The starting design was an antibody Fv set against its target, a ribosome-associated protein, almost entirely through the heavy chain. All structures and outcomes here were computed: each verdict rests on a prediction of the interface, not on an experiment.

Target sequence: MSIGDDMIRLGQFLKLADVVEAGSAVKEVLASGTVRVNGEVETRRGRQLRPGDEVTLPGEQLRVG

Starting design: VH: QVQLVQSGAEVKKPGSSVKVSCKASGGIVSNYLISWVRQAPGQGLEWMGWIIAVLDRKNYAQKFQGRVIITADESSNTAYMELNSLKSEDTAVYYCAKLPPHGDYVDDDGDDFDKDIWGQGTMVTVSS VL: DIVLTQTPLSLPVSLGDQASISCRSSQSFVDSKGNSLFHWYLQKPGQSPKLLIYKASNRDSGVPDRFSGSGSGTDFTLKISRVEAEDLGVYFCSQHDKSRRYTFGAGTKLELK

Numbering runs sequentially along each chain. Binder residues are marked heavy or light, and unmarked residues are the target's. Heavy Ile52, Val54 and Leu55 in CDR-H2 covered a hydrophobic patch around Ile8, Phe13 and Leu16. The acidic CDR-H3 formed salt bridges with Arg9, Lys15 and Arg45, while light Arg100 rested on Val19. Each variant was compared with the reference, the best design up to that point.

## Variant 1

Heavy V54Y + F113H altered two hydrophobic contacts. Heavy Val54 had packed against Ile8 and Phe13, and heavy Phe113 against Gln12, Lys15 and Leu16. The variant was predicted to bind far more weakly and was dropped. It had no reliable pose, so crowding by tyrosine or poorer packing by histidine could only be guesses.

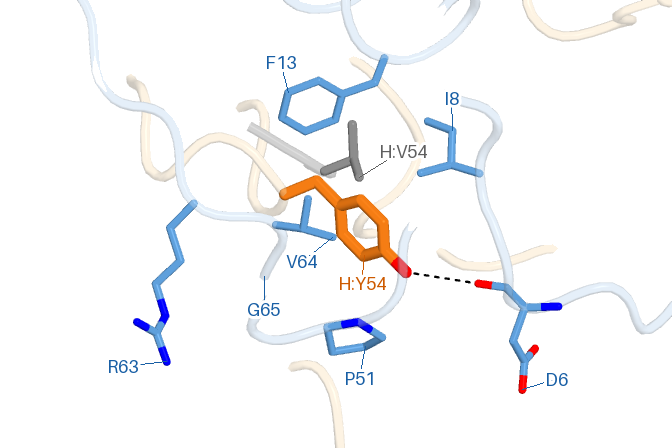
Heavy V54Y near Ile8, Phe13 and Gly65, with the old side chain gray, the new one orange and target residues blue. Only one of the repeated predictions is pictured each time, with dashes for its possible hydrogen bonds; the text counts only contacts that most of the models share.

## Variant 2

Heavy D108V came with light K98P + R100Y. Heavy Asp108 had paired with Arg45, while light Arg100 lay on Val19 and light Lys98 grazed it. Predicted binding was essentially unchanged, and the reference stayed. Light Tyr100 kept the Val19 contact. The salt bridge disappeared, perhaps cheaply because heavy Asp107 also served Arg45.

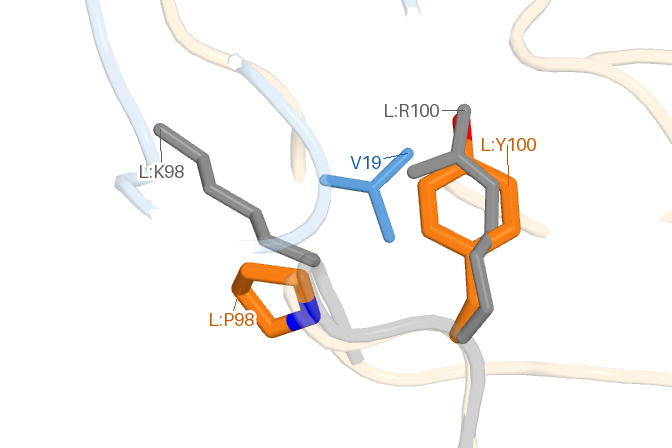
Light K98P + R100Y beside Val19.

## Variant 3

In light K33E + S99N, light Lys33 had lacked a stable contact and light Ser99 had only brushed Val19. This pair was predicted to bind far more tightly and became the reference. Light Glu33 hydrogen-bonded to Ser24, whereas light Asn99 made no lasting contact. The pose also shifted, bringing heavy Arg57 to the Ala17 backbone, heavy Pro101 to Leu16 and heavy His102 to Asp18. That reseating may have mattered more than any single bond.

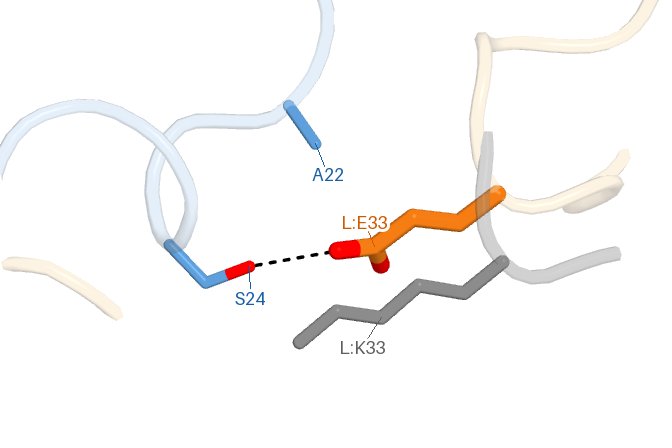
Light K33E near Ala22 and Ser24.

## Variant 4

Heavy H102N + V106D was combined with light K98R. Heavy His102 had bonded to Asp18 and the Val20 backbone, light Lys98 had skimmed Asp18 and Glu21, and heavy Val106 had no regular partner. The model predicted tighter binding, so all three were carried forward. Heavy Asn102 bonded to the backbone of Val20 and Glu21, light Arg98 formed a salt bridge with Glu21, and heavy Asp106 stayed unengaged. An amide and a long cation plausibly suited this acidic loop with its accessible backbone.

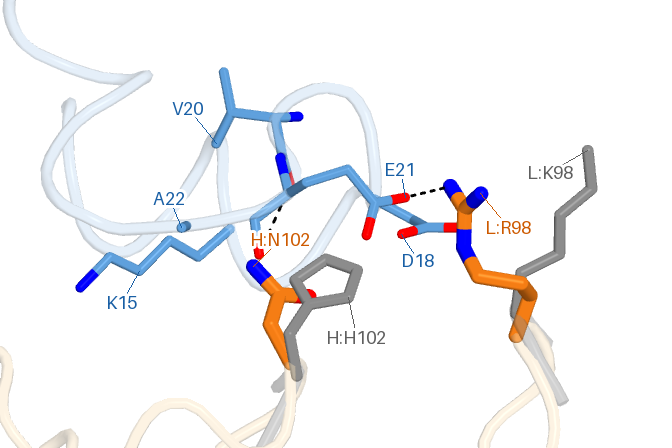
Heavy H102N and light K98R with Asp18, Val20 and Glu21.

## Variant 5

Heavy Y32W + D111Y enlarged two side chains. Heavy Tyr32 had just reached Leu16, and heavy Asp111 had paired with Arg9. The result was predicted to bind more weakly and was set aside. Tryptophan added no packing and tyrosine only grazed Arg9, making the lost salt bridge a likely cost.

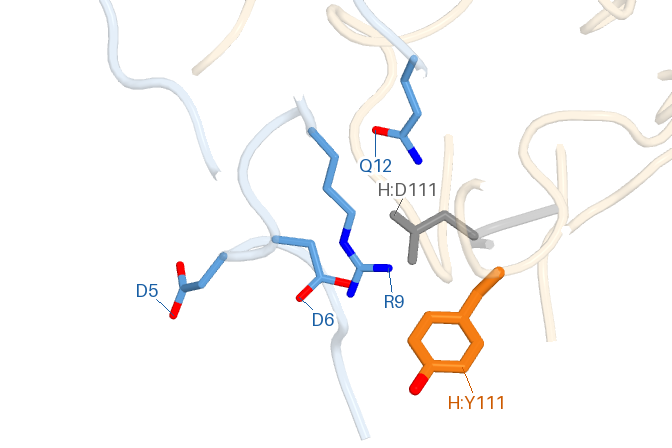
Heavy D111Y near Arg9 and Gln12.

## Variant 6

Heavy I52V + N102T + D111A changed the residues that had packed on Leu16, bonded to the Val20 and Glu21 backbone, and paired with Arg9, respectively. Much weaker binding was predicted, and none was kept. In a shifted pose, heavy Val52 still met Leu16, but heavy Thr102 lay against Lys15 and heavy Ala111 lost Arg9. Removing two polar anchors together may have unseated the binder.

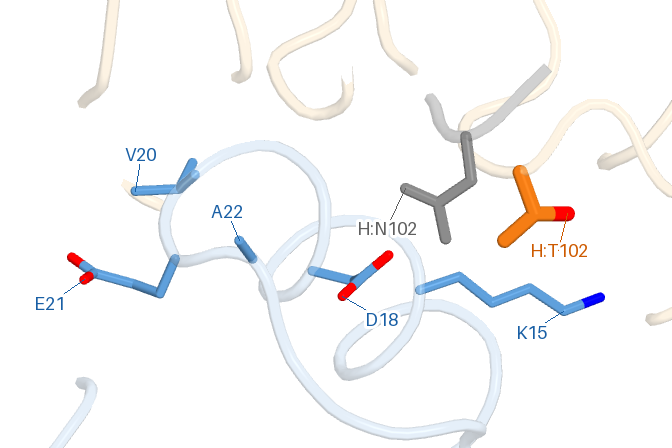
Heavy N102T with Lys15, Val20 and Glu21.

## Variant 7

Heavy Y32L + D107S + D109Q replaced a marginal Leu16 contact and two aspartates that had each paired with Lys15 and Arg45. The reference held, as this variant was predicted to bind more weakly. Heavy Leu32 and Ser107 made no consistent contacts, and heavy Gln109 only glancing ones. Heavy Asp108 picked up Arg45, apparently too little to offset the lost charge.

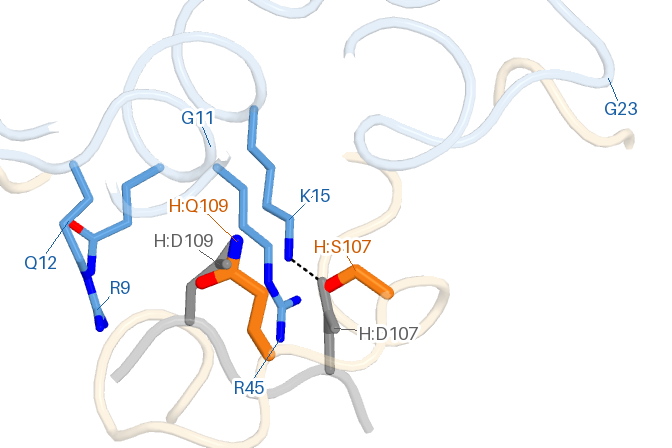
Heavy D109Q + D107S near Gln12, Lys15 and Arg45.

## Variant 8

Heavy N102H + D104N restored the original histidine and neutralized an acid. Heavy Asn102 had held the Val20 and Glu21 backbone, while heavy Asp104 had touched Ala22 and Gly23. Predicted binding weakened, and the pair was discarded. Heavy Asn104 kept its contacts and added Lys15, but heavy His102 scarcely reached Glu21, and light Arg98 lost its salt bridge. A looser hold on that loop was the likely cause.

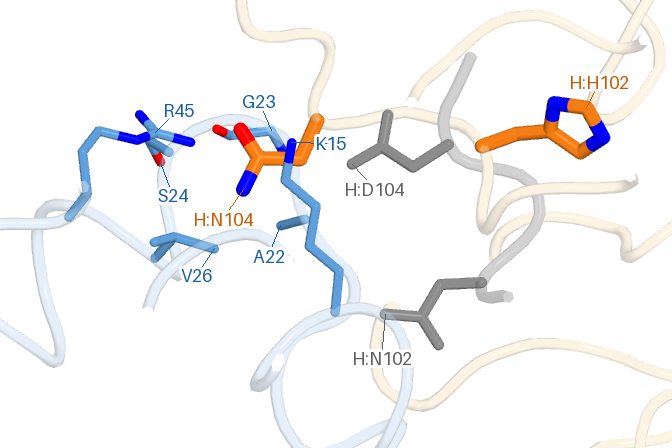
Heavy D104N + N102H near Lys15, Ala22 and Gly23, with the old binder overlaid on the new pose.

## Variant 9

Heavy F113P + light R98K replaced the ring lying on Gln12, Lys15 and Leu16 and the arginine paired with Glu21. This combination was predicted to bind more weakly and went no further. Proline lost the packing, and lysine merely brushed Asp18. Either loss could have been responsible, and positive charge alone had not preserved the salt bridge.

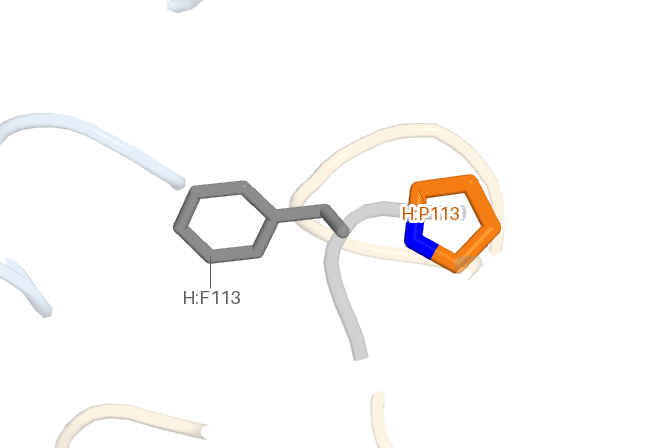
Heavy F113P, with the old binder overlaid on the new pose and no target residue near enough to draw.

## Variant 10

Light R98K, again altering the partner of Glu21, was joined by heavy P101L, where proline had packed on Lys15 and Leu16. Weaker predicted binding left the reference in place. Light Lys98 again missed Glu21, and heavy Leu101 retained only Leu16. Neighboring heavy Asn102 lost its Val20 bond, suggesting that proline had helped shape the loop.

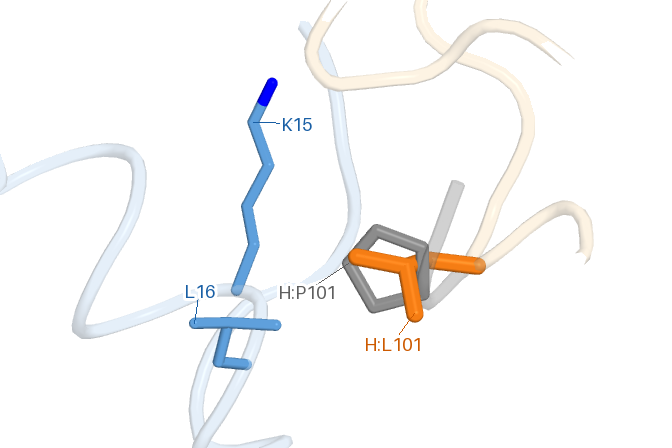
Heavy P101L beside Lys15 and Leu16.

## Variant 11

In heavy I28H + F113E, isoleucine had rested on Met1 and Asp6, and phenylalanine on Gln12, Lys15 and Leu16. The variant was predicted to bind much more weakly and was rejected. Heavy His28 bonded to Asp6 and heavy Glu113 paired with Arg9, but they left Met1, Lys15 and Leu16. The new polar bonds seemingly could not replace nonpolar packing.

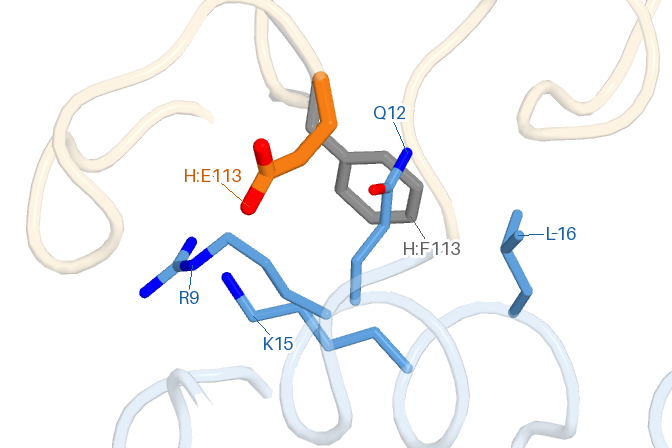
Heavy F113E with Arg9, Gln12, Lys15 and Leu16.

## Variant 12

Heavy R57M + light R98E removed two arginines, one bonded to the Ala17 backbone and the other paired with Glu21. Binding was predicted to be weaker, so both arginines stayed. Both interactions had vanished: methionine's side chain cannot donate a hydrogen bond, and glutamate was probably unwelcome near Asp18 and Glu21.

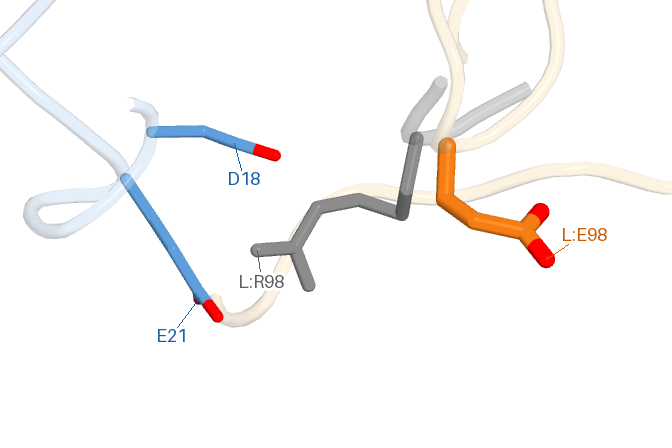
Light R98E near Asp18 and Glu21.

## Variant 13

Heavy L99F + D114N changed a leucine with no persistent target contact and an aspartate paired with Lys15. Predicted to bind more tightly, it became the new reference. Heavy Phe99 stayed clear of the target and heavy Asn114 only grazed Lys15, which gained heavy Asp104 as a salt-bridge partner. CDR-H3 may have settled more favorably, though the contacts did not clearly explain the gain.

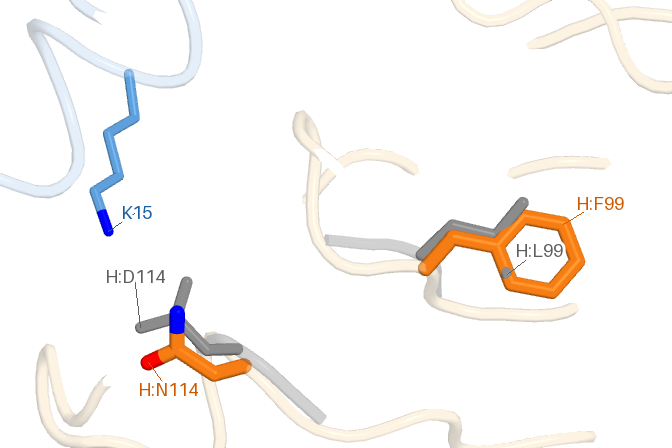
Heavy D114N + L99F with Lys15.

## Variant 14

In heavy G27A + D109T, the glycine had made no stable contact, whereas the aspartate had bonded to Gln12 and paired with Lys15 and Arg45. The variant was predicted to bind about as tightly and was not adopted. Heavy Ala27 remained unengaged, and heavy Thr109 barely met Arg45. Nearby acids probably made heavy Asp109 dispensable.

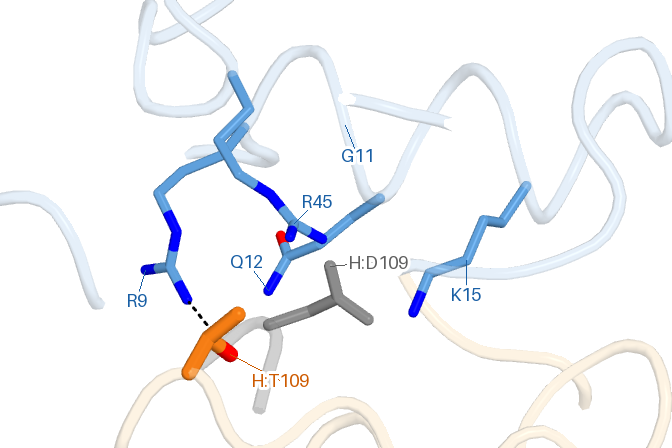
Heavy D109T near Gln12, Lys15 and Arg45.

## Variant 15

Heavy V54E + D109N accompanied light E33D. Heavy Val54 had packed on Ile8 and Phe13, heavy Asp109 had paired with Lys15 and Arg45, and light Glu33 by then only skimmed Ala22 and Ser24. Far weaker binding was predicted, and the reference stood. Light Asp33 bonded to Ser24, heavy Asn109 lost its contacts, and heavy Glu54 lay among Phe13, Leu16 and Val64. Since heavy Asp109 had seemed replaceable, a charge in this hydrophobic patch was the main suspect.

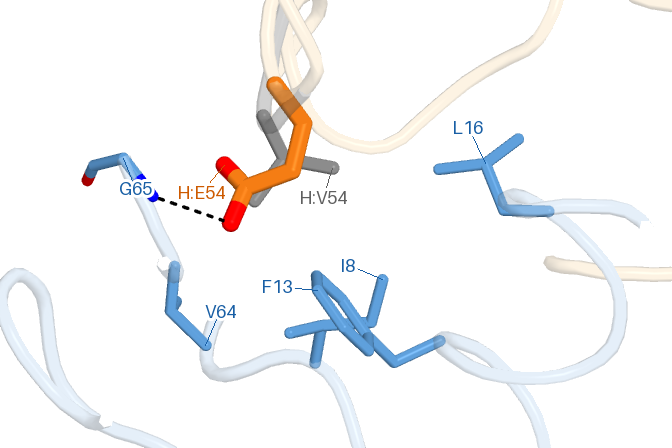
Heavy V54E among Ile8, Phe13, Leu16 and Val64.

## Variant 16

Heavy G27L + G110Q came with light S32H. Heavy Gly27 had lacked a partner, heavy Gly110 had bonded to Gln12 through its backbone, and light Ser32 had bonded to Glu21. This set was predicted to bind more weakly and was not retained. Light His32 engaged Asp18 and the stretch from Val20 to Gly23, but heavy Asn102 lost its hold there, perhaps displaced. Heavy Gln110 gave up the Gln12 bond, and heavy Leu27 added no contact.

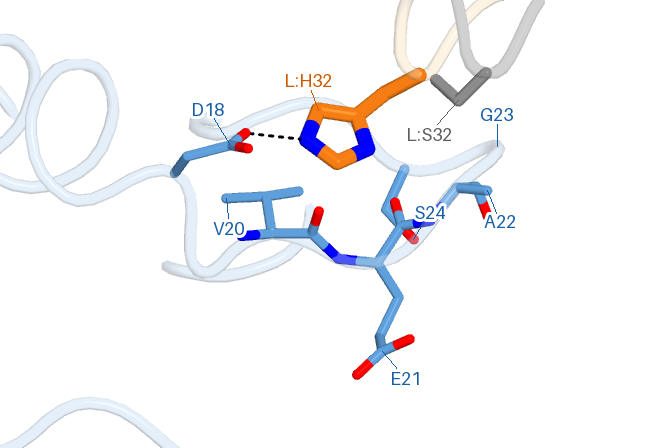
Light S32H beside Asp18, Val20, Glu21, Ala22 and Gly23.

## Variant 17

In heavy N31L + L55M + D107R, asparagine had bonded to the Met7 backbone, leucine had covered Phe13, Leu16 and Ala17, and aspartate had paired with Lys15 and Arg45. The prediction was for much weaker binding, and the variant was abandoned. Heavy Leu31 traded its hydrogen bond for packing, heavy Met55 also reached Leu62, and heavy Arg107 made no lasting contact. Repulsion from the two basic target residues probably contributed.

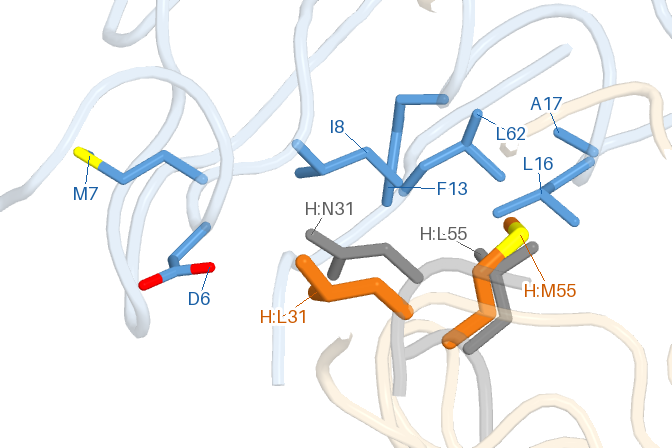
Heavy L55M + N31L with Met7, Ile8, Phe13, Leu16 and Leu62.

## The resulting design

Variant 13 was the best overall, predicted to bind far more tightly than the start through a confidently modelled interface. It carried heavy L99F + H102N + V106D + D114N and light K33E + K98R + S99N.

Final design: VH: QVQLVQSGAEVKKPGSSVKVSCKASGGIVSNYLISWVRQAPGQGLEWMGWIIAVLDRKNYAQKFQGRVIITADESSNTAYMELNSLKSEDTAVYYCAKFPPNGDYDDDDGDDFNKDIWGQGTMVTVSS VL: DIVLTQTPLSLPVSLGDQASISCRSSQSFVDSEGNSLFHWYLQKPGQSPKLLIYKASNRDSGVPDRFSGSGSGTDFTLKISRVEAEDLGVYFCSQHDRNRRYTFGAGTKLELK

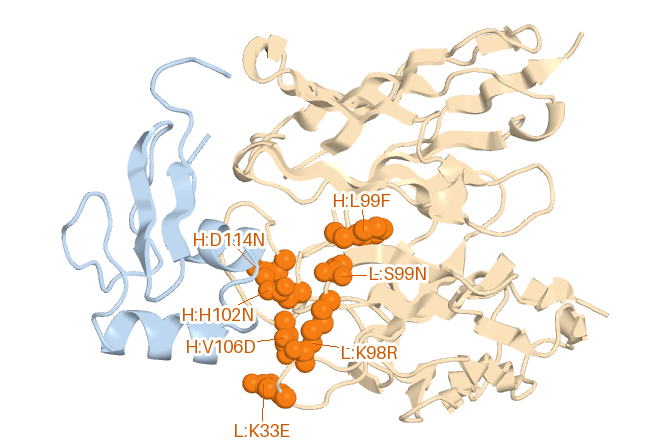
The whole final complex, with the target pale blue, the binder pale orange and side chains differing from the start as orange spheres.

## What the target wants

Substitutions always came in groups, so preferences at single positions remained inferences. The predictions favored nonpolar side chains over Ile8, Phe13 and Leu16: compact aliphatic ones at heavy 52, 54 and 55, with heavy Pro101 and Phe113 also covering Lys15. They favored acids facing Arg9, Lys15 and Arg45, particularly heavy Asp107 and Asp111, while heavy Asp108, Asp109 and Asp114 each appeared expendable in the settings tried.

The target's backbone from Ala17 to Glu21 was best served by hydrogen-bond donors, heavy Arg57 and Asn102. Arginine was preferred at light 98, although its salt bridge was not among the final design's main contacts. Light Glu33 and Asn99 together brought the one large predicted gain, possibly by changing the pose.

The predictions argued against charge or bulk at heavy 54, replacing heavy Phe113, a positive charge at heavy 107, and added contacts that came at the expense of existing backbone hydrogen bonds.